Biochemist: The target is PhnG, a phosphonate C-P lyase system protein from Halobacteria: MVDPHDRSDRFELIATCEAATLARFANEVLADDPPLSVRQEPRPQLLMQRVEEPVERRPFNLGEILVTPAEVDLAGERGFAMVPGKAERAALSGAIVDAAVAADHERTPAIVSALDDAAARQREQRQRAWAESKHTAVEFETMEDQQ

The starting design is an antibody Fv, numbered sequentially along each chain: VH: QVQLQESGPGLVKPSETLSLTCTVSGGPINSAYNLWGWIRQPPGKGLEWIGSINSSGTTNYNPSLKSRVTISVDTSKNQFSLKMNSMTAADTAVYYCARFNFQLAENSDKLPYYYIQYWGQGTLVTVSS VL: QSALTQPPSVSGAPGQRVAISCTGSSANIAAGNEVHWYQQLPRTAPKLLIYGNNKRPSGVPDRFSGSQSGTSASLVITGLQPEDEADYFCQSWDDRLNARVFGTGTKVTVL

The two are predicted to dock like this:
């Protein structure tokens, strides 16, 4: 079970949460006018995966992944997020949210609930998409078997 | 609680330079993404944005005033300032310093926006011989 | 000529509803630039009343509400009270002027 209070789990939940949800909670955290500094500006970048070729032990590129990292200091608490794609808003919002949960901000219960809800929505969407694909494939195979 | 207070001369002669200082208390001037700036209001008239500065010293000026305006920040004194050259009678106004607060866009991929959260009390500057 | 135009005045009796329009253009409000509202009581500095089209900061009564549609924004005051007698200004960003622009201002009078 994924636990939004665990920083590693929270990092993954934030990476897949809707940008609008992250921005809303980040704005709620910022409404109290806390000190904020930016340690890493949200800028899209390519993350190269390099591996050692097993026979000759030479590095080669496995692939490129576009990500947007961000890191903040919020009232003395560090926050970090890395979101797939060109996602400056989500990454900055996510870093603020991460710091807020780590600091046990008064909004933490609502933030944790929203992260859990977002994960549940994505799980439901995957299950529905799989069910619809399975249904369609079965119908076509049955029709194809008929003369 | 953040508070802003303008200081400077209330009377400026035509063609001279206005110099105003805003002292910030209740919070540091170098907080990220917030802007510090100036707005003016001629007596009995509306509001005009003059310009702003962020904590790293990057400025943004009203293009109609840009050639005459300099805004600067002194983090060691927790102050920011306005200099406006070549003053005329048309520049007679109440001058407000202000803090612009940062807001992430919640319902689109649009750029973040700013609104004026804190205003100083204002200082009247009269341009007269 | 102003980028944001407001009626010069509106009035109402205590308890009534008044609305203040802020008319802009495709360069500001219809470009999707948020509208903010400031209240200026007599001989005082302006004070934030509404930001982000419709958000109320802490301490602003819920009888103040804002909305935006097309090229226009609106501030609505319900349950009008004597202390609401003030000047009200809208504000947005203008893409053409490359500047923050304020509305022409509306004086609200409580009868």
């Amino acid at each position: 079970m994924v636990d939004p209070h665990d920083r590693s789990d929270r990092f993954e939940l934030i990476a897949t949460c809707e940008a609008a949800t992250l921005a809303r909670f980040a704005n709620e955290v910022l409404a109290d006018d806390p000190p904020l500094s930016v340690r890493q500006e949200p800028r899209p970048q390519l993350l190269m995966q390099r591996v050692e070729e097993p026979v000759e032990r030479r590095p080669f590129n496995l692939g490129e992944i576009l990500v947007t990292p961000a890191e903040v200091d919020l009232a003395g608490e560090r926050g970090f997020a890395m979101v797939p794609g060109k996602a400056e808003r989500a990454a900055l919002s996510g870093a603020i949210v991460d710091a807020a949960v780590a600091a046990d901000h008064e909004r933490t219960p609502a933030i944790v609930s929203a992260l859990d809800d977002a994960a549940a929505r994505q799980r439901e969407q995957r299950q529905r998409a799989w069910a619809e694909s399975k249904h369609t494939a079965v119908e076509f195979e049955t029709m194809e078997d008929q003369q | 609680q953040v508070q802003l207070q303008e200081s400077g001369p209330g009377l400026v002669k035509p063609s001279e330079t206005l110099s105003l200082t805003c002292t910030v208390s209740g919070g540091p001037i170098n907080s990220a993404y917030n802007l510090w700036g100036w707005i003016r209001q001629p007596p009995g008239k509306g509001l005009e944005w003059i310009g702003s500065i962020n904590s790293s010293g990057t400025t943004n000026y009203n293009p109609s005033l840009k050639s005459r305006v300099t805004i600067s920040v002194d983090t060691s004194k927790n102050q920011f300032s306005l200099k406006m050259n070549s003053m005329t009678a048309a520049d007679t106004a109440v001058y407000y310093c202000a803090r612009f607060n940062f807001q992430l866009a919640e319902n689109s991929d649009k750029l973040p926006y700013y609104y004026i959260q804190y205003w100083g009390q204002g200082t009247l500057v009269t341009v007269s011989s | 000529q102003s980028a944001l135009t407001q009626p010069p005045s509106v009035s109402g009796a205590p308890g009534q509803r008044v609305a203040i329009s802020c008319t802009g253009s495709s360069a500001n409000i219809a470009a999707g630039n948020e509208v903010h509202w400031y209240q200026q009581l007599p001989r005082t500095a302006p004070k934030l009343l509404i930001y982000g089209n419709n958000k109320r900061p802490s301490g602003v009564p819920d009888r103040f509400s804002g909305s935006q549609s097309g090229t226009s924004a609106s501030l609505v005051i319900t349950g009008l009270q004597p202390e609401d007698e003030a000047d009200y200004f809208c504000q947005s960003w203008d893409d053409r002027l490359n500047a923050r622009v304020f509305g022409t201002g509306t004086k609200v009078t409580v009868l």

How does it sit?

Structural biologist: Every structure and binding outcome here is a computational prediction, not a measurement. Heavy-chain CDR-H1 meets the target's strand at Leu36 to Val38. CDR-H3 lies across the target helices bearing Asn27 and Arg89, with salt bridges from heavy-chain Arg99 to target Asp33 and from heavy-chain Asp109 to target Arg89.

Biochemist: What do heavy-chain N34Q and N107G do in the first round?

Structural biologist: They make the design far less likely to bind, by the model. The asparagines only graze target Asp33 and Arg89, respectively, so contacts don't explain why the variant has no reliable pose.

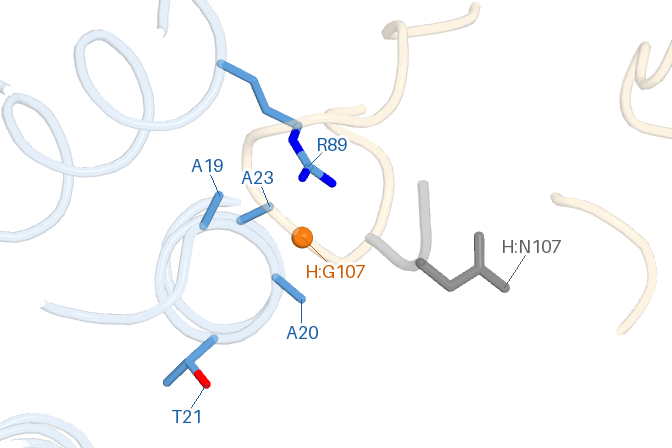
Heavy-chain N107G near target Ala23 and Arg89, with the old side chain gray, the new one orange and the target blue. These views use one predicted model apiece and draw its polar contacts as dashes; the description keeps to bonds found in a majority of the models.

Biochemist: And heavy-chain L104T with D109L?

Structural biologist: Binding becomes much less likely, by the model, and the placement is uncertain. Heavy-chain Leu104 rests against target Ala23 and Ser93, its backbone hydrogen-bonding to Asn27. Threonine offers less nonpolar surface, while D109L removes the charge paired with target Arg89. Either could matter.

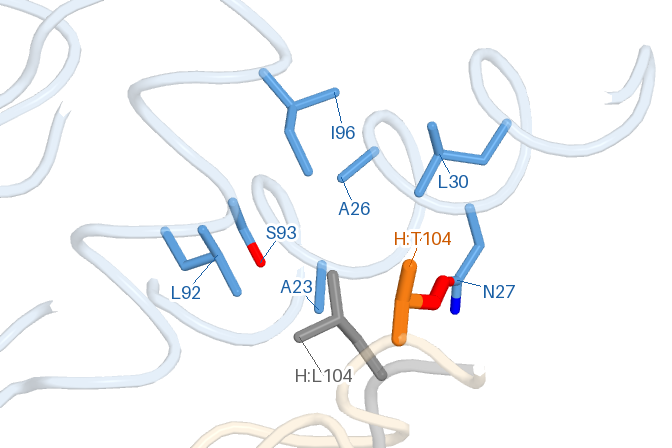
Heavy-chain L104T among target Ala23, Asn27 and Ser93.

Biochemist: Next come heavy-chain Y33D, S108A and D109F.

Structural biologist: The model finds this far less likely to bind, with no dependable pose. Heavy-chain Tyr33 covers target Val38 and Leu92 and hydrogen-bonds to Glu41, which aspartate might repel. D109F also forfeits the salt bridge to target Arg89, though alanine could preserve heavy-chain Ser108's backbone bond there.

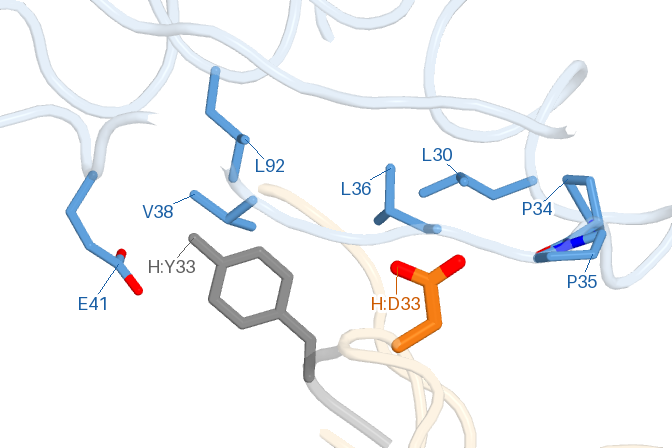
Heavy-chain Y33D beside target Val38, Glu41 and Leu92.

Biochemist: How about heavy-chain Y33W, L104F and Y118D?

Structural biologist: Much less likely to bind, by the model, which cannot place it confidently. Larger rings may fit poorly where heavy-chain Tyr33 and Leu104 sit. Heavy-chain Tyr118 only brushes target Asp33, but its replacement brings a like charge.

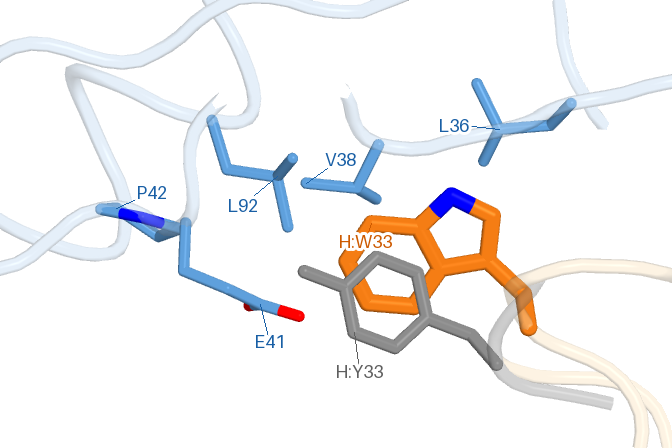
Heavy-chain Y33W near target Val38, Glu41 and Leu92.

Biochemist: Heavy-chain S31E, Y33D and Y118N?

Structural biologist: The predicted chance of binding falls sharply, and no clear pose emerges. Glutamate cannot donate heavy-chain Ser31's hydrogen bond to the target's Leu36 backbone. The tyrosine rings go too, and the added acids may clash with target Asp33 and Glu41.

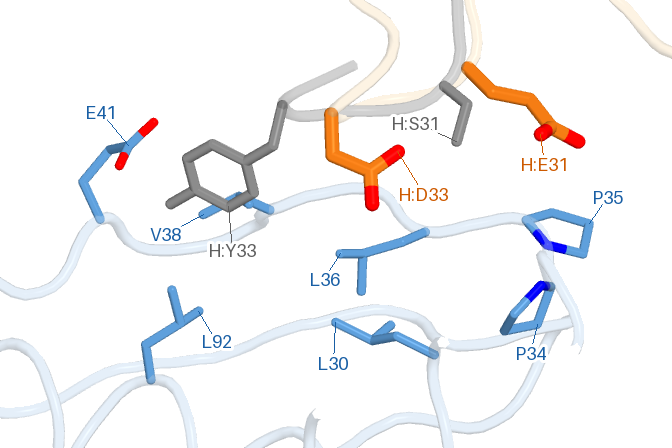
Heavy-chain S31E and Y33D by target Leu36, Val38 and Glu41.

Biochemist: What follows from heavy-chain R99T and L104G?

Structural biologist: A design far less likely to bind, by the model, with unresolved docking. Threonine cannot form the salt bridge to target Asp33, and glycine has no side chain to cover Ala23 and Ser93.

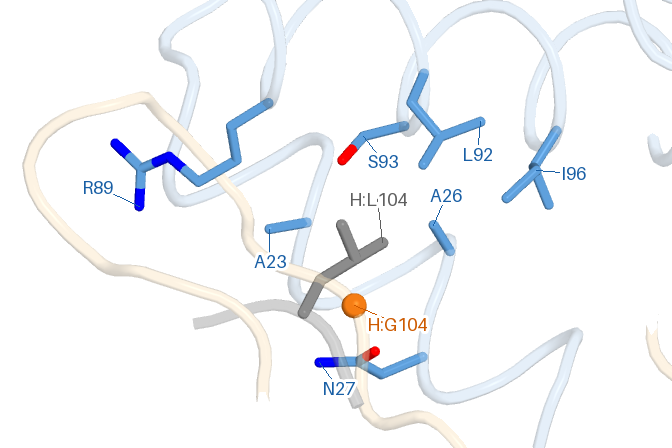
Heavy-chain L104G facing target Ala23, Asn27 and Ser93.

Biochemist: And heavy-chain Y33F with N107D?

Structural biologist: By the model, it is much less likely to bind and lacks a trustworthy pose. Phenylalanine keeps the ring but has no hydroxyl for target Glu41. That may matter, although the new acid at heavy-chain 107, near target Arg89, prevents a clean attribution.

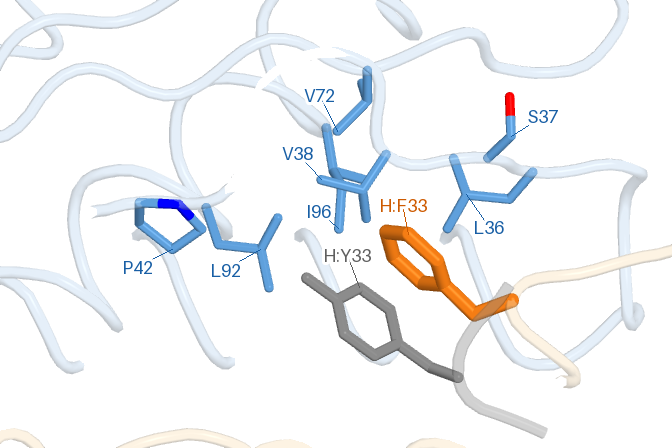
Heavy-chain Y33F near target Leu36, Val38 and Leu92.

Biochemist: What about heavy-chain Q103G, L104I and Q117S?

Structural biologist: This is more likely to bind, by the model, and becomes the incumbent. Heavy-chain Ile104 keeps leucine's contacts and adds target Arg89, perhaps through a better-fitting nonpolar shape. Heavy-chain Gly103 largely releases target Asn27, and position 117 makes no lasting contact either way.

The pose shifts: heavy-chain Asn101 hydrogen-bonds to target Asp33, and light-chain Lys55 meets Asn27. CDR-H1 loses its contacts with target Ser37 and Leu92, plus heavy-chain Ser31's hydrogen bond. No mutation earns the credit alone.

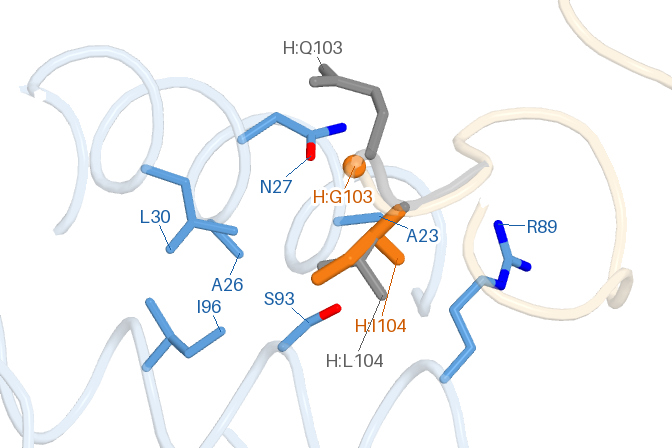
Heavy-chain Q103G and L104I near target Ala23, Asn27 and Arg89.

Biochemist: Then heavy-chain S108N and Y114R?

Structural biologist: It is about as likely to bind, by the model, so the incumbent stays. In a different pose, previously unengaged heavy-chain position 114 forms a salt bridge with target Asp33 and a hydrogen bond to Pro34's backbone. Heavy-chain 108 loses its backbone bond to target Arg89, possibly offsetting that gain.

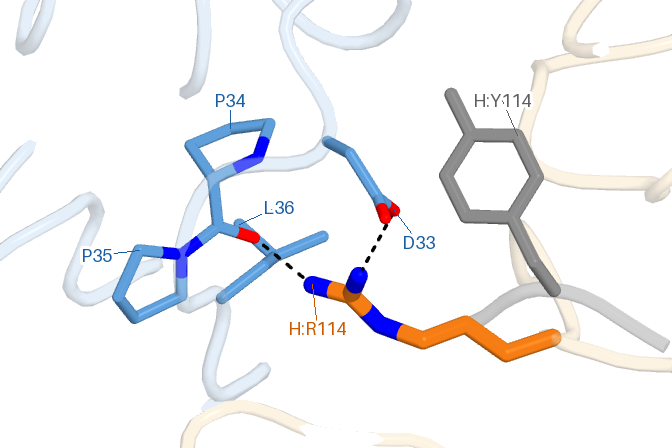
Heavy-chain Y114R beside target Asp33 and Pro34.

Biochemist: How do heavy-chain S31W, Y33L and N101H fare?

Structural biologist: The model makes binding far less likely, despite new contacts. Heavy-chain Trp31 lies against target Asp33 and Pro35, and heavy-chain His101 adds Leu30 while retaining Asp33. But heavy-chain Leu33, touching target Leu36 and Val38, loses the Glu41 hydrogen bond, a plausible cost. Light-chain Lys55 also leaves target Asn27.

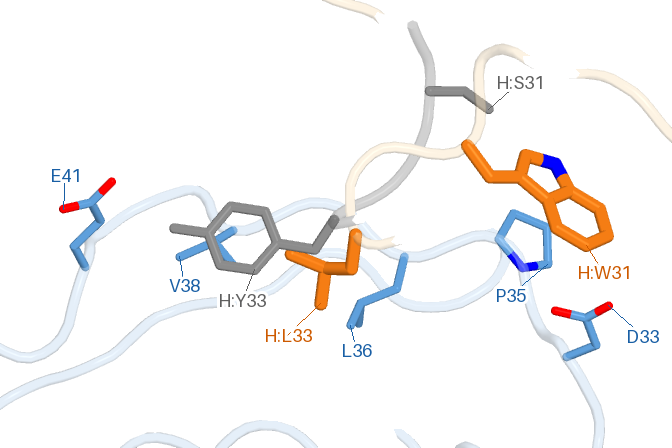
Heavy-chain S31W and Y33L along target Asp33, Pro35, Leu36 and Val38.

Biochemist: Heavy-chain A32I with Y118H?

Structural biologist: Far less likely to bind, by the model, with no settled placement. The original residues only skim target Leu36 and Asp33, respectively. Isoleucine might crowd the strand, but the contacts leave the cause open.

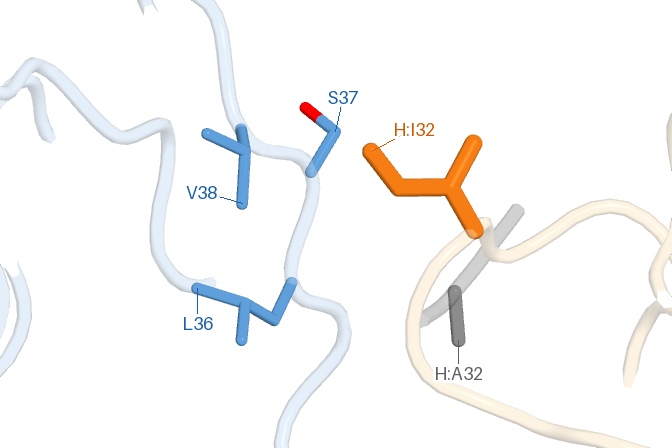
Heavy-chain A32I against target Leu36, Ser37 and Val38.

Biochemist: What of heavy-chain Y33V with light-chain Y51K?

Structural biologist: Its modelled likelihood of binding drops steeply. Valine touches target Leu36 but gives up tyrosine's hold on Val38 and Glu41. Light-chain 51, in the framework, stays marginal near target Ala31, so I suspect the heavy-chain loss.

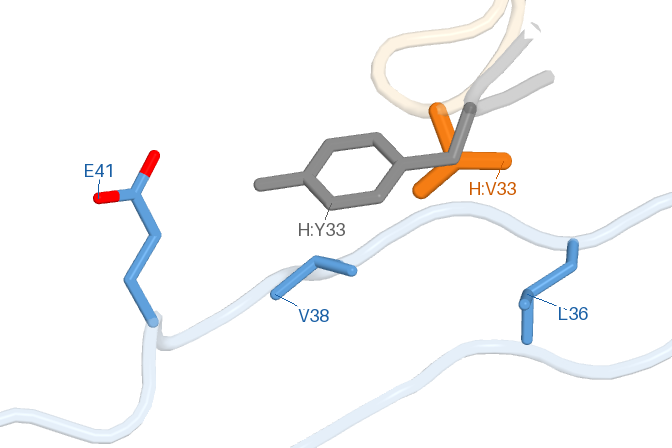
Heavy-chain Y33V near target Leu36, Val38 and Glu41.

Biochemist: And heavy-chain A105W with Y113S?

Structural biologist: The model rates it much less likely to bind and finds no convincing pose. Heavy-chain Ala105's backbone hydrogen-bonds to target Arg89, and tryptophan may be too bulky for that approach. Heavy-chain Tyr113 only grazes target Asn27, though it could support the loop.

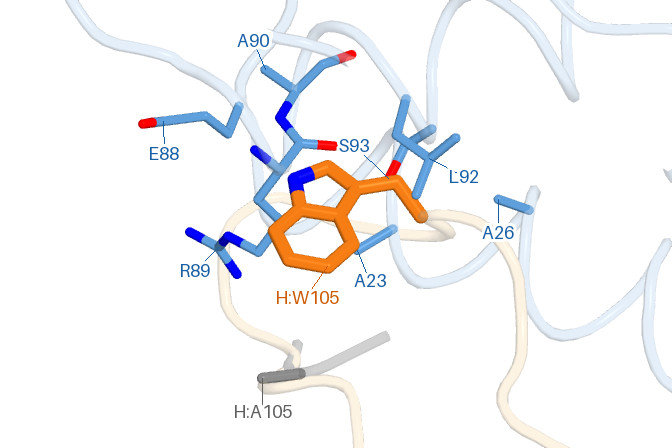
Heavy-chain A105W near target Ala23, Arg89 and Ser93.

Biochemist: Now heavy-chain S108N with P112L.

Structural biologist: Binding is more likely, by the model, making this the incumbent. Heavy-chain Asn108 keeps the backbone bond to target Arg89, and heavy-chain Leu112 newly brushes Leu92. CDR-H1 regains target Ser37 and Leu92. Heavy-chain Ile104 trades target Ser93 for closer contact with Asn27, while heavy-chain Glu106 slips off Ala23 and Arg24. Removing proline may let the loop resettle, but neither mutation appears alone.

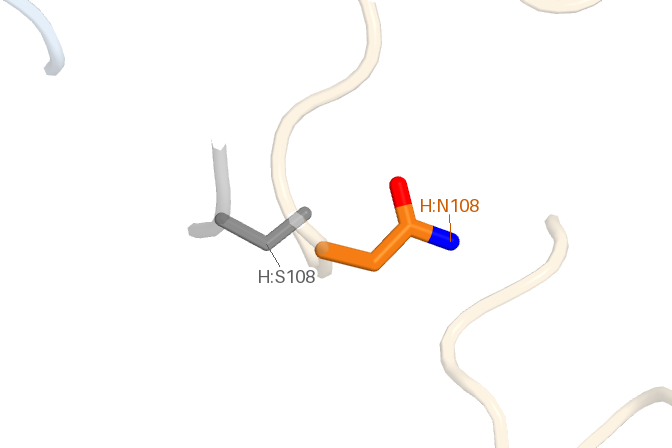
Heavy-chain S108N, with no target residue close enough to be drawn.

Biochemist: What happens with heavy-chain R99Y, I104S and Y113D?

Structural biologist: It becomes far less likely to bind, by the model, and the pose is uncertain. Tyrosine removes the charge facing target Asp33. Small, polar serine probably cannot replace isoleucine against target Ala23, Leu30 and Leu92. Heavy-chain Tyr113's light touch on target Asn27 explains little.

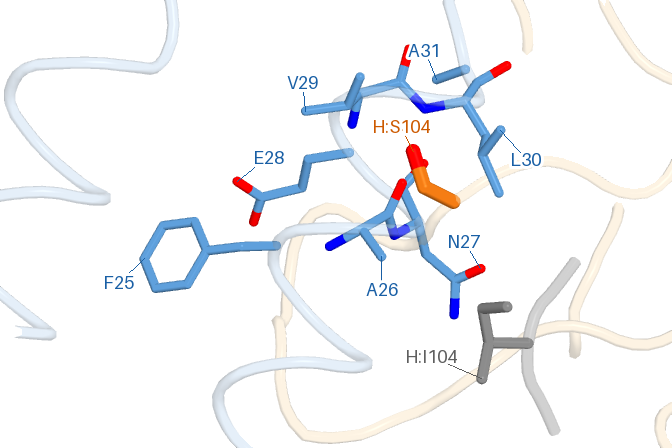
Heavy-chain I104S near target Ala26, Asn27 and Leu30.

Biochemist: Heavy-chain R99P and F102L?

Structural biologist: Predicted binding is much less likely. Proline loses the salt bridge to target Asp33, and leucine scarcely reaches Leu30 and Leu36, which phenylalanine covers. CDR-H1 also loses its hydrogen bonds to target Leu36 and Glu41 and its Leu92 contact, suggesting these neighboring contacts support each other.

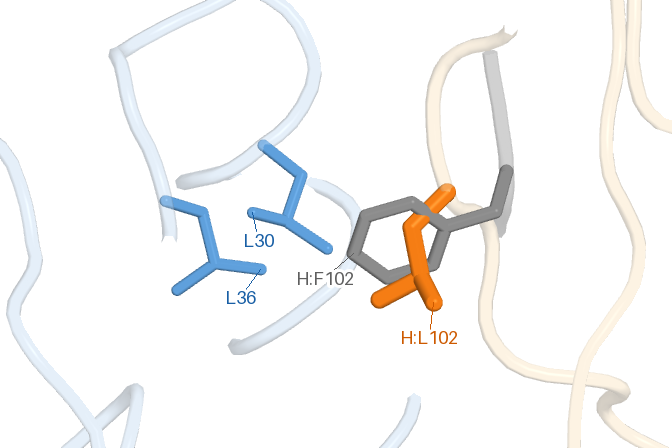
Heavy-chain F102L beside target Leu30 and Leu36.

Biochemist: And heavy-chain S31R with A105P?

Structural biologist: By the model, this is more likely to bind, and it becomes the incumbent. Where serine only brushes target Leu36, arginine forms a salt bridge with Asp33 and hydrogen-bonds to Pro34's backbone. Proline retains the backbone bond to target Arg89, nestles against that residue and may stiffen the loop. Heavy-chain Ile104 regains target Ser93 but eases off Asn27 and Leu30, while heavy-chain Glu106 recovers Ala23 and Arg24. Either mutation could contribute.

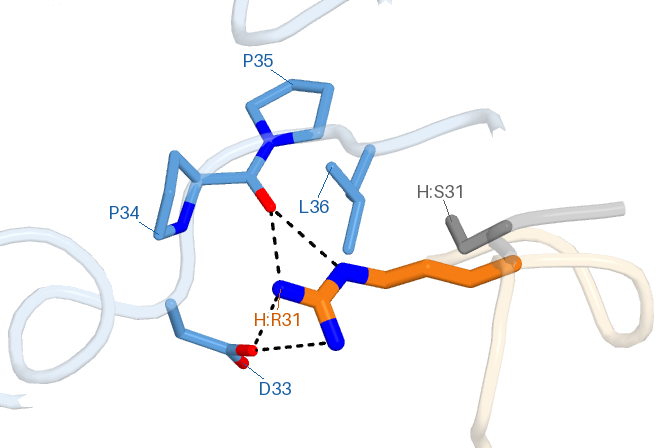
Heavy-chain S31R beside target Asp33 and Pro34.

Biochemist: Which design is best overall?

Structural biologist: That last incumbent, carrying heavy-chain S31R, Q103G, L104I, A105P, S108N, P112L and Q117S. By the model, it is far more likely to bind than the start, with a confidently predicted interface: VH: QVQLQESGPGLVKPSETLSLTCTVSGGPINRAYNLWGWIRQPPGKGLEWIGSINSSGTTNYNPSLKSRVTISVDTSKNQFSLKMNSMTAADTAVYYCARFNFGIPENNDKLLYYYISYWGQGTLVTVSS VL: QSALTQPPSVSGAPGQRVAISCTGSSANIAAGNEVHWYQQLPRTAPKLLIYGNNKRPSGVPDRFSGSQSGTSASLVITGLQPEDEADYFCQSWDDRLNARVFGTGTKVTVL

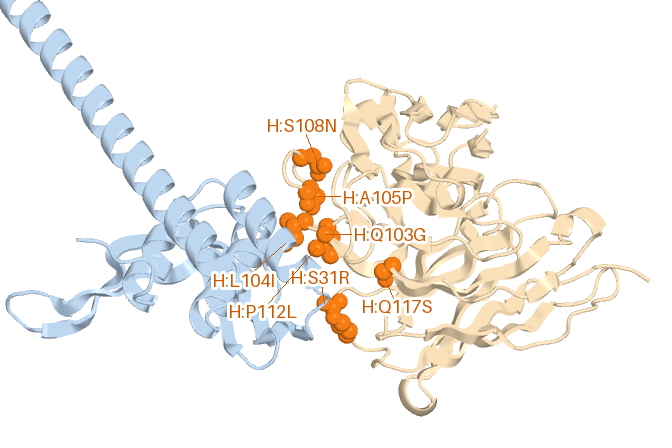
The final complex, with the target pale blue, the binder pale orange and changed side chains as orange spheres.

Biochemist: So what does this target want?

Structural biologist: The predictions favor positive charges and hydrogen-bond donors around target Asp33, supplied by heavy-chain Arg31, Arg99 and Asn101. Along the target's strand, they favor small heavy-chain Ala32 bonding backbone to backbone with Leu36, and heavy-chain Tyr33, whose ring covers Val38 and Leu92 and whose hydroxyl suits Glu41.

The target's nonpolar surface takes aromatic heavy-chain Phe102 at Leu30 and Leu36, aliphatic heavy-chain Ile104 between the helices, and heavy-chain Leu111 at Pro42 and Leu92. Heavy-chain Pro105 and Asn108 offer backbone bonds to target Arg89, while heavy-chain Glu106 and light-chain Lys55 meet Asn27.

The predictions argue against replacing heavy-chain Tyr33 or Arg99, putting tiny, polar or aromatic residues at heavy-chain 104, crowding heavy-chain 32 or 105, and adding acids near target Asp33 or Glu41. Since mutations always come in groups here, each preference remains an inference.